Student: Which surface does this nanobody cover on its target, the signal transduction protein TRAP from Aliicoccus persicus?

Target, possibly a single domain: MYAVNGSLTAVDGKVEELKGYLLDASEHMNDVENCYCYLVGENEDDPNSVYIVEIWEDKTAHEASLQLDVFRDLIEKAKPIIAGMDNFPTVNVIGGKLIGR

Starting nanobody: QVQLQESGGGLVQAGGSLRLSCAASGSIASDALWTWYRQAPGKQREWVATMNHLGLIFYASSVEGRFTLSRDNAKNTVYLQMNSLKPEDTAVYYCNLKNLGVDYWGQGTQVTVSS

This is the structural model for those sequences.
Amino acid sequence: MYAVNGSLTAVDGKVEELKGYLLDASEHMNDVENCYCYLVGENEDDPNSVYIVEIWEDKTAHEASLQLDVFRDLIEKAKPIIAGMDNFPTVNVIGGKLIGR
Amino acid sequence: QVQLQESGGGLVQAGGSLRLSCAASGSIASDALWTWYRQAPGKQREWVATMNHLGLIFYASSVEGRFTLSRDNAKNTVYLQMNSLKPEDTAVYYCNLKNLGVDYWGQGTQVTVSS
């Protein structure tokens, strides 16, 4: 499994709109077989950013996800209201617990 | 350790073009995040463009369509091609690299656009 963590920072006053776009995308992830986890979150100390936690079957599955209509639609909608992005080091999962695994 | 060297700044007339470079020395992870920021005198630092860990490129709305970010992996270098420059683009441009959770910054390169 391949884990990816990151965040998107919204233009001031737009974080709720950005959350809405990411939550809509996350609903479509139920239909993506090689996506094992797609979580959308917030941090009270960073209120203008939206955090995403992802787990994919492998790196290739994650890279192929960029061609999915759900992500292309997300990027198109979110572009005007993004004011930054960040990531954490990607992780090849070597063990642990995942709900439903 | 990573060090960044920016270059390509200068003085240009409105409507002109410049190409900024940011070369990294050292070991760069495949999921490194490359970002350009700019800061005009007396203003807050502004995000310009980011190439994310997948190689996707995102631009601030103020520069989209005019600026193009690209990468040469063999040289560990990113380029910011700036076309149709405006006086409002006048700033010090900073390269940032997020590599294995650590931010590295260049010293900045001045871009001045005369009317």

Tutor: It covers a helical patch and a neighbouring strand and loop. Numbering is sequential along each chain, without an antibody scheme. All structures and outcomes here are computed, not measured.

Student: Do Phe58 to Leu and Leu100 to Asn in the nanobody tend to improve or spoil binding?

Tutor: They are predicted to improve it, making this the current lead. In CDR2, Leu58 keeps the ring's contacts with target Ile75 and Met85 and adds Ile82, perhaps fitting that hydrophobic patch better. CDR3 position 100 grazes target Pro89 either way. Neither edit can be credited alone.

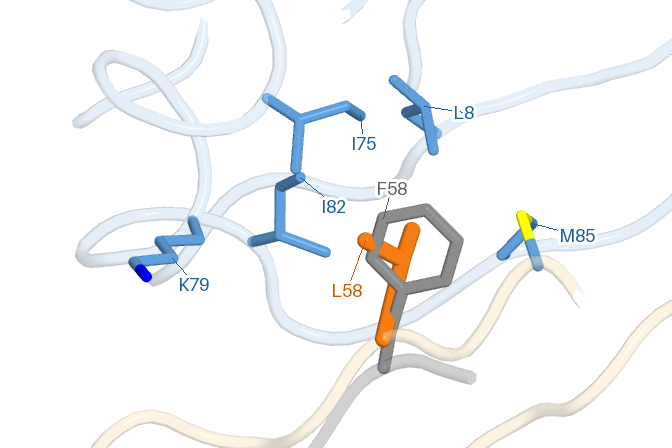
Phe58 to Leu near target Ile75, Ile82 and Met85, with the old side chain gray, the new orange and target residues blue. Here and below, any dashes link polar atoms that lie close in one sampled model; the text goes by what most predictions agree on, which may be fewer bonds.

Student: What happens with Leu54 to Ser and Lys98 to Asn?

Tutor: Predicted binding gets much weaker, with no reliable pose. Leu54 lies against target Glu63 and Leu66, and Lys98 forms a salt bridge with target Asp86. Neutral Asn cannot replace that charge, a plausible cause.

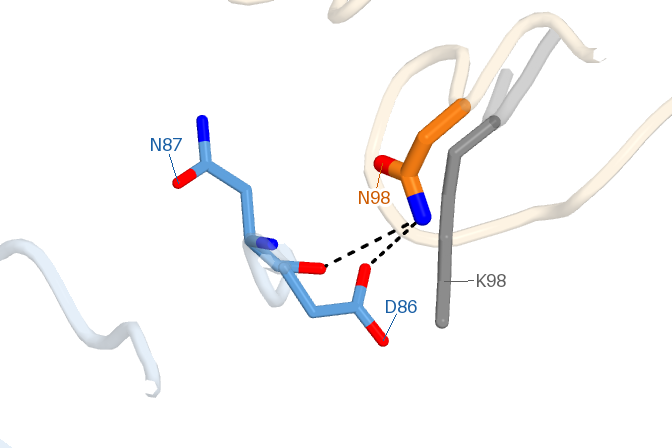
Lys98 to Asn near target Asp86 and Asn87.

Student: Are Asp31 to Glu and Leu56 to Ile an upgrade or a downgrade?

Tutor: A predicted downgrade. In CDR1, the longer Glu31 keeps a backbone hydrogen bond to target Asn87 but loses the bonds to Thr90. Ile56 packs against target Ile75 and Met85, yet the nanobody shifts, and its framework Trp47 leaves target Ile82, Ala83 and Gly84.

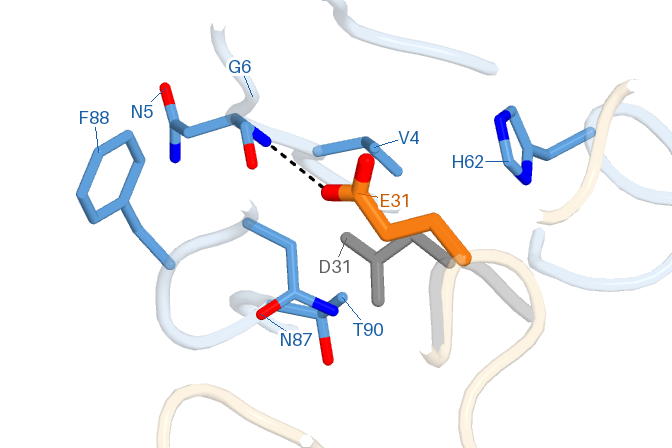
Asp31 to Glu near target Val4, Asn87 and Thr90, with the old binder overlaid on the new pose.

Student: Is the Ala32 to Leu design predicted to bind better?

Tutor: No, much worse. Neither side chain steadily touches the target, but neighbouring Asp31 loses its backbone bond to target Asn87, so the bulk may disturb CDR1 here.

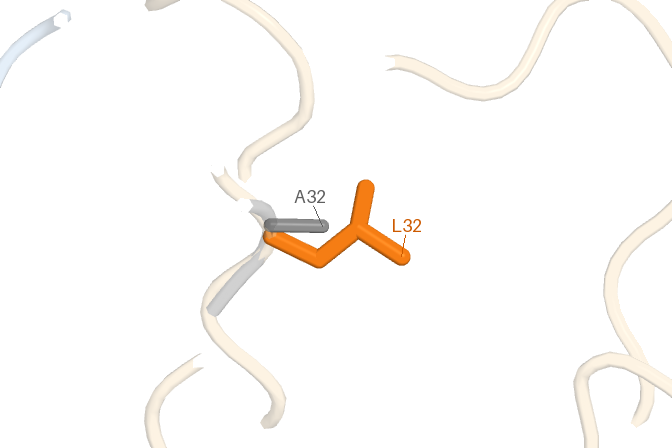
Ala32 to Leu, with no target residue close enough to draw.

Student: Does His53 to Asp tend to help or hurt?

Tutor: It helps in the predictions and joins the current lead. Neither residue makes steady target contact, so the contacts leave the gain unexplained.

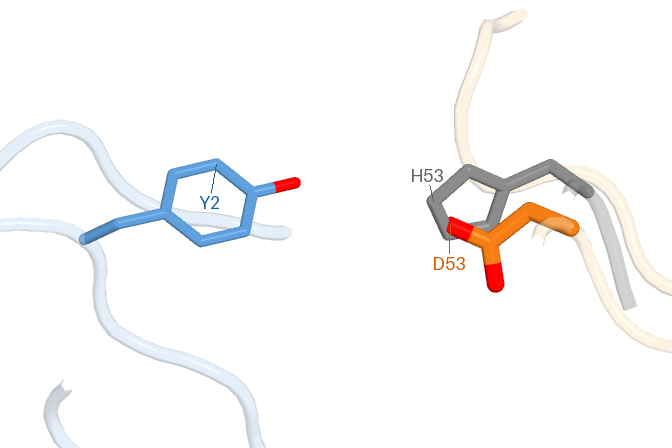
His53 to Asp near target Tyr2.

Student: What if we go with Leu33 to Gly, Leu54 to Val and Asn100 to Gly?

Tutor: Predicted binding weakens. Val54 keeps Leu's partners, and Gly100 still brushes target Pro89. The likelier cause is Gly33, which gives up packing on target Met85, Asp86 and Asn87. Asp31's backbone bond also goes.

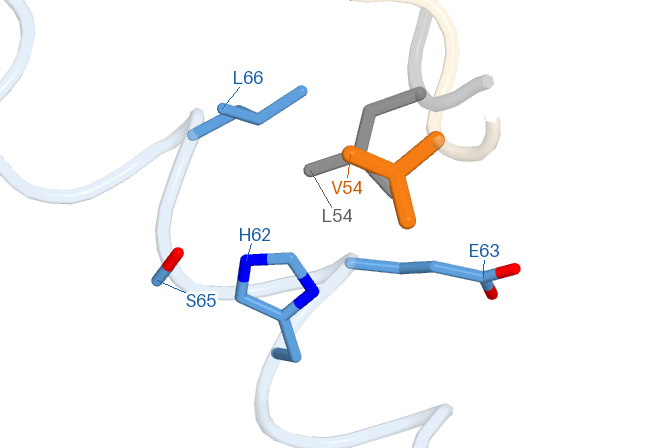
Leu54 to Val near target His62, Glu63 and Leu66.

Student: Upgrade or downgrade for Asp31 to Leu, Leu33 to His and Lys98 to His?

Tutor: A large predicted downgrade, without a trustworthy pose. Hydrogen bonding to target Thr90, packing along the strand and the salt bridge to Asp86 are all at stake, so the blame cannot be divided.

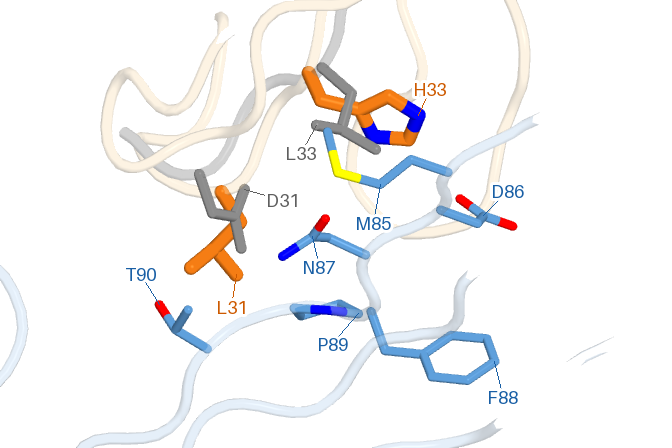
Leu33 to His and Asp31 to Leu near target Met85, Asp86, Asn87 and Thr90.

Student: Do Asn52 to Ser and Asp103 to Glu make a better binder?

Tutor: No, it is predicted to be far worse. The shorter Ser52 only skims target Met85, where Asn packs, while position 103 makes no steady contact. Lost packing may matter, even though Lys98 gains a hydrogen bond to target Asn87's backbone.

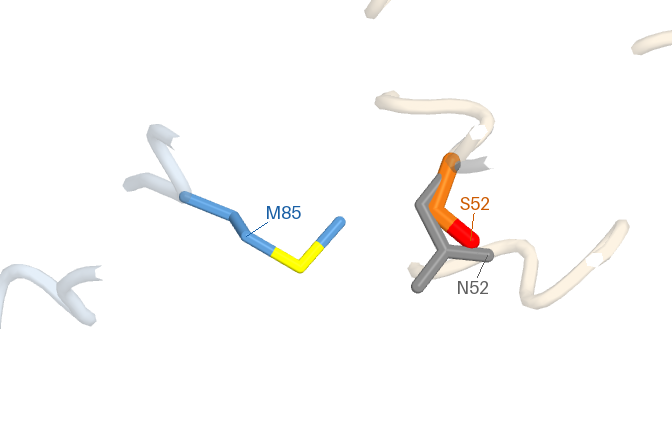
Asn52 to Ser near target Met85.

Student: Do Asn52 to Tyr, Leu54 to Phe and Leu58 to Ile improve or spoil binding?

Tutor: They spoil it badly in the model. Tyr52 hardly reaches target Met85, Phe54 keeps Leu66 but loses His62 and Glu63, and Ile58 loses Ile82. Nanobody Glu64 also nears target Glu76, possibly adding repulsion.

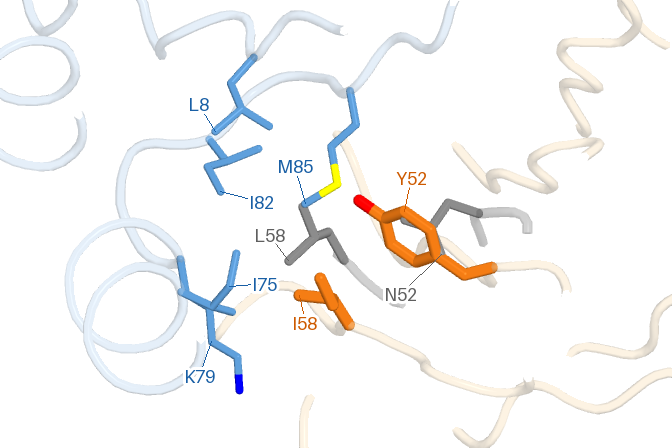
Leu58 to Ile and Asn52 to Tyr near target Ile75, Ile82 and Met85.

Student: What happens with Leu54 to Ala?

Tutor: Predicted binding improves, and this becomes the current lead. Ala54 gives up target His62 and Leu66, keeping only Glu63, while nanobody Leu56 gains packing on target Met85. Trimming this side chain may let CDR2 settle closer.

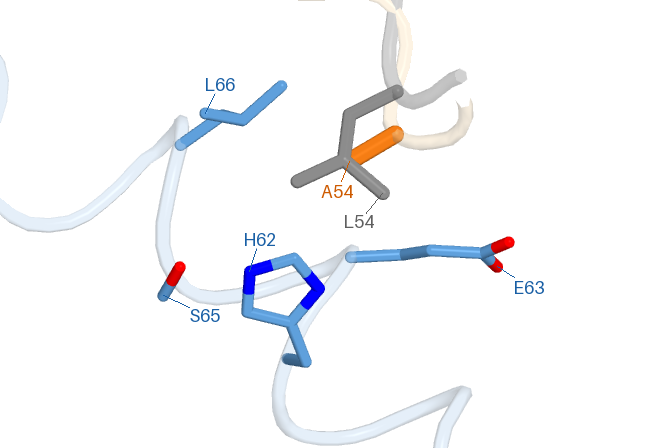
Leu54 to Ala near target His62, Glu63 and Leu66.

Student: Is Ser30 to Thr an upgrade or a downgrade?

Tutor: Neither; it is a predicted sideways move and is not kept. Both small hydroxyl side chains just brush target Lys59.

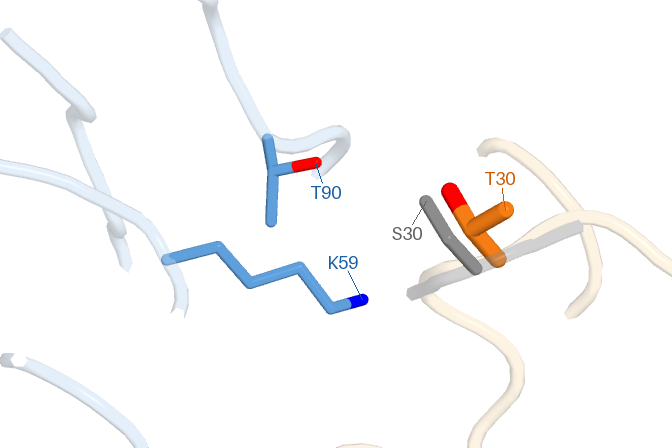
Ser30 to Thr near target Lys59 and Thr90.

Student: Is the design with Ser30 to Glu and Leu56 to Val expected to bind better?

Tutor: No, it is predicted far worse. Glu30 gains a salt bridge with target Lys59, but the shorter Val56 keeps only Leu66, losing Phe71, Ile75 and Met85. Nanobody Ala54 also leaves target Glu63. The lost packing seems to outweigh the new charge pair.

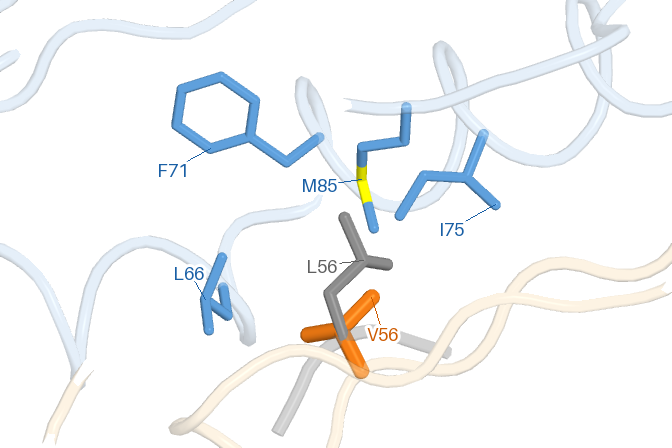
Leu56 to Val near target Leu66, Phe71, Ile75 and Met85.

Student: Does Asn99 to Thr tend to improve or spoil binding?

Tutor: It seems to do neither in the predictions, so the current lead stands. Neither residue steadily contacts the target, though Asp31 loses some contact with target Thr90, and Lys98 its packing on Asp86.

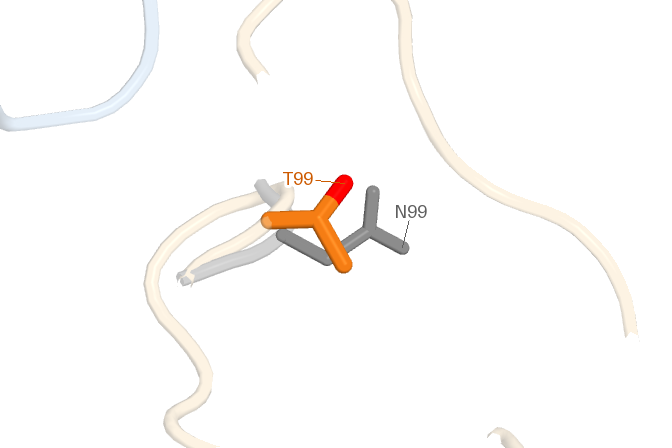
Asn99 to Thr, with no target residue close enough to draw.

Student: What happens with Leu33 to Lys?

Tutor: Predicted binding falls sharply, and no dependable pose emerges. Although target Asp86 is nearby, a positive charge apparently cannot replace Leu's packing across Met85, Asp86 and Asn87.

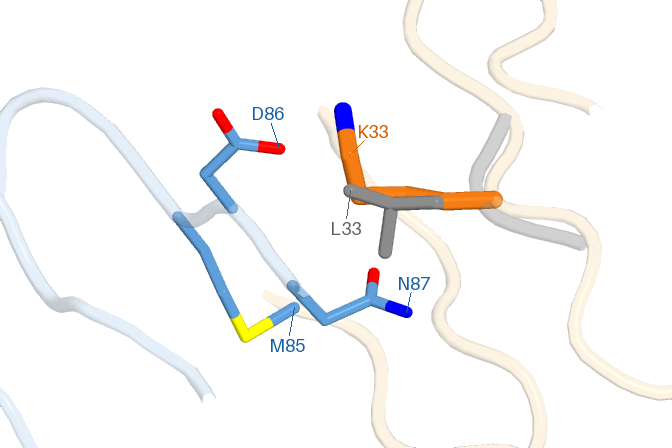
Leu33 to Lys near target Met85, Asp86 and Asn87.

Student: Are Ala32 to Leu, Asn99 to Thr and Asp103 to Glu together an upgrade or a downgrade?

Tutor: A predicted upgrade, and all three enter the current lead. Leu32 grazes target Asn87, while the other two make no steady contact. Asp31 gains packing on target Pro89 and a hydrogen bond to Thr90, though Lys98 loses packing on Asp86. The effect looks indirect and dependent on context, since Leu32 alone does badly in an earlier design.

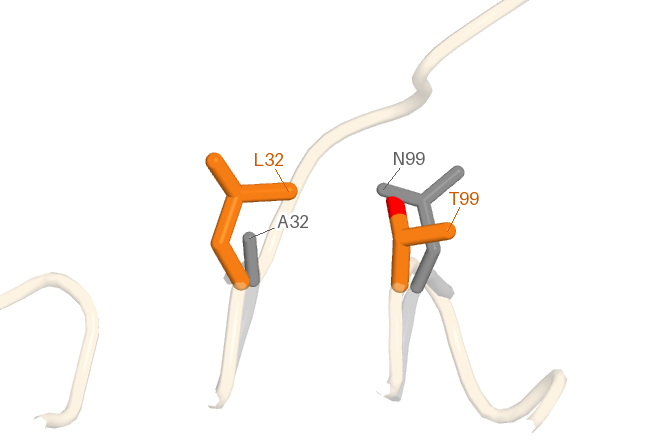
Ala32 to Leu and Asn99 to Thr, with no target residue close enough to draw.

Student: Is Gly55 to Tyr predicted to bind better?

Tutor: No, worse. Gly lightly touches target Leu66, and Tyr finds no steady partner. The CDR2 turn may need glycine's backbone freedom.

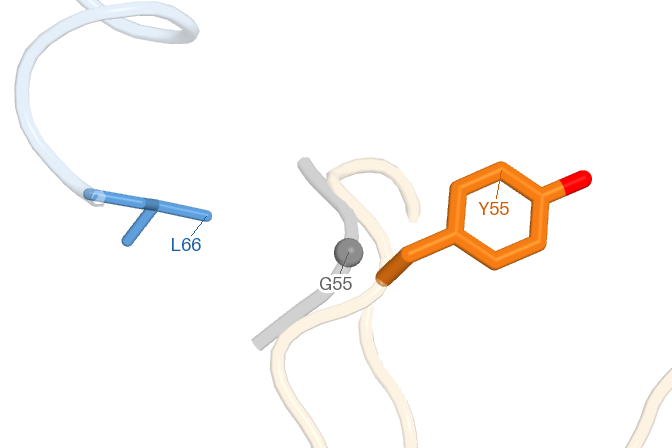
Gly55 to Tyr near target Leu66.

Student: Does Leu33 to Gly alone help or hurt?

Tutor: It hurts predicted binding greatly. Packing on target Asp86 and Asn87 disappears, and Asp31 loses contacts with Asn87, Pro89 and Thr90. This suggests that Leu33 also holds CDR1 in place.

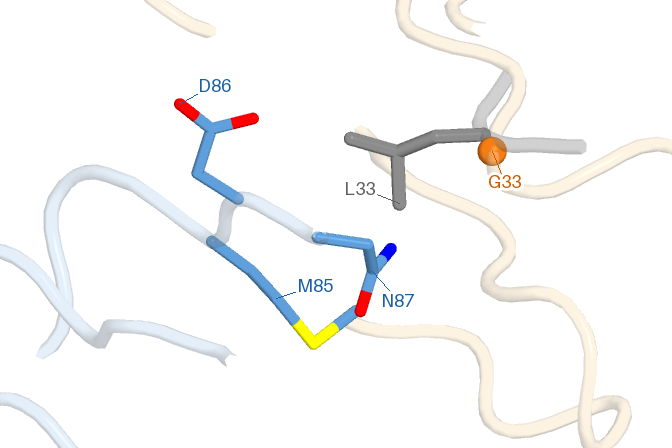
Leu33 to Gly near target Met85, Asp86 and Asn87.

Student: What happens with Leu33 to Tyr, Thr50 to Ser and Leu58 to Trp?

Tutor: Predicted binding gets much weaker, with no credible pose. The large rings may crowd the places where leucines meet the target's strand and hydrophobic patch, while Ser lacks a methyl group that Thr may use against target Met85.

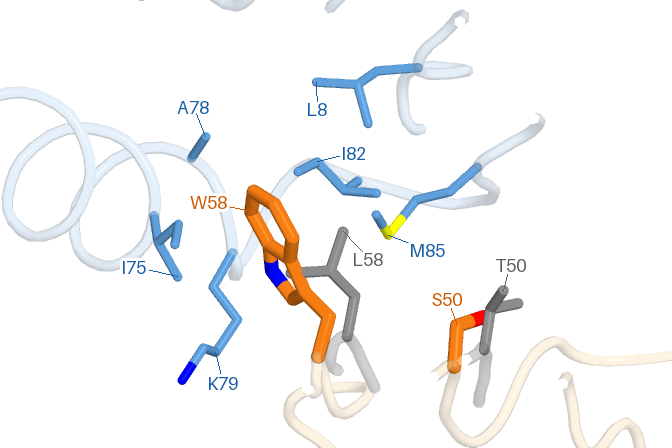
Leu58 to Trp and Thr50 to Ser near target Ile75, Ile82 and Met85.

Student: Which design is best overall?

Tutor: The one carrying Leu32, Asp53, Ala54, Leu58, Thr99, Asn100 and Glu103. It is predicted to bind far better than the start, with a confidently modelled interface.

Its sequence: QVQLQESGGGLVQAGGSLRLSCAASGSIASDLLWTWYRQAPGKQREWVATMNDAGLILYASSVEGRFTLSRDNAKNTVYLQMNSLKPEDTAVYYCNLKTNGVEYWGQGTQVTVSS

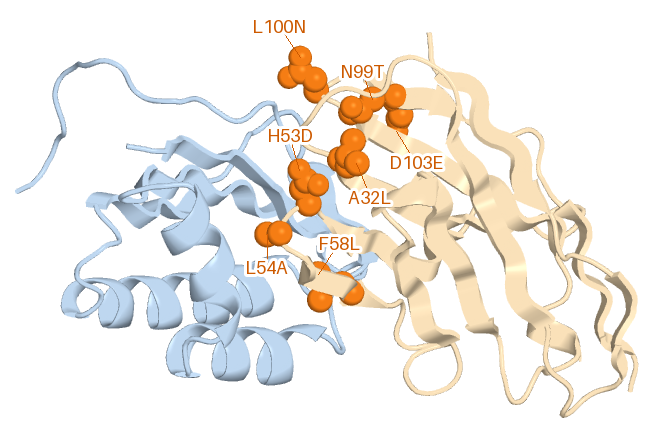
The final complex, with the target pale blue, the binder pale orange and side chains differing from the start as orange spheres.

Student: So what does this target want from a binder?

Tutor: The predictions favor leucines at nanobody positions 56 and 58 over the hydrophobic patch of target Leu66, Phe71, Ile75, Ile82 and Met85, with Trp47 and Thr50 packing alongside and a small Ala at 54. Along the target's strand and loop, they favor Leu33 against Asp86 and Asn87, and the short, polar Asp31 hydrogen bonding to Asn87 and Thr90. Nanobody Lys98 and Glu64 supply opposite charges to target Asp86 and Lys79.

They disfavor Gly or Lys at nanobody position 33 and Tyr at 55. Less certainly, because those edits come in combinations, they argue against replacing Asp31, Asn52 or Lys98, shortening Leu56, or putting a large ring at 58.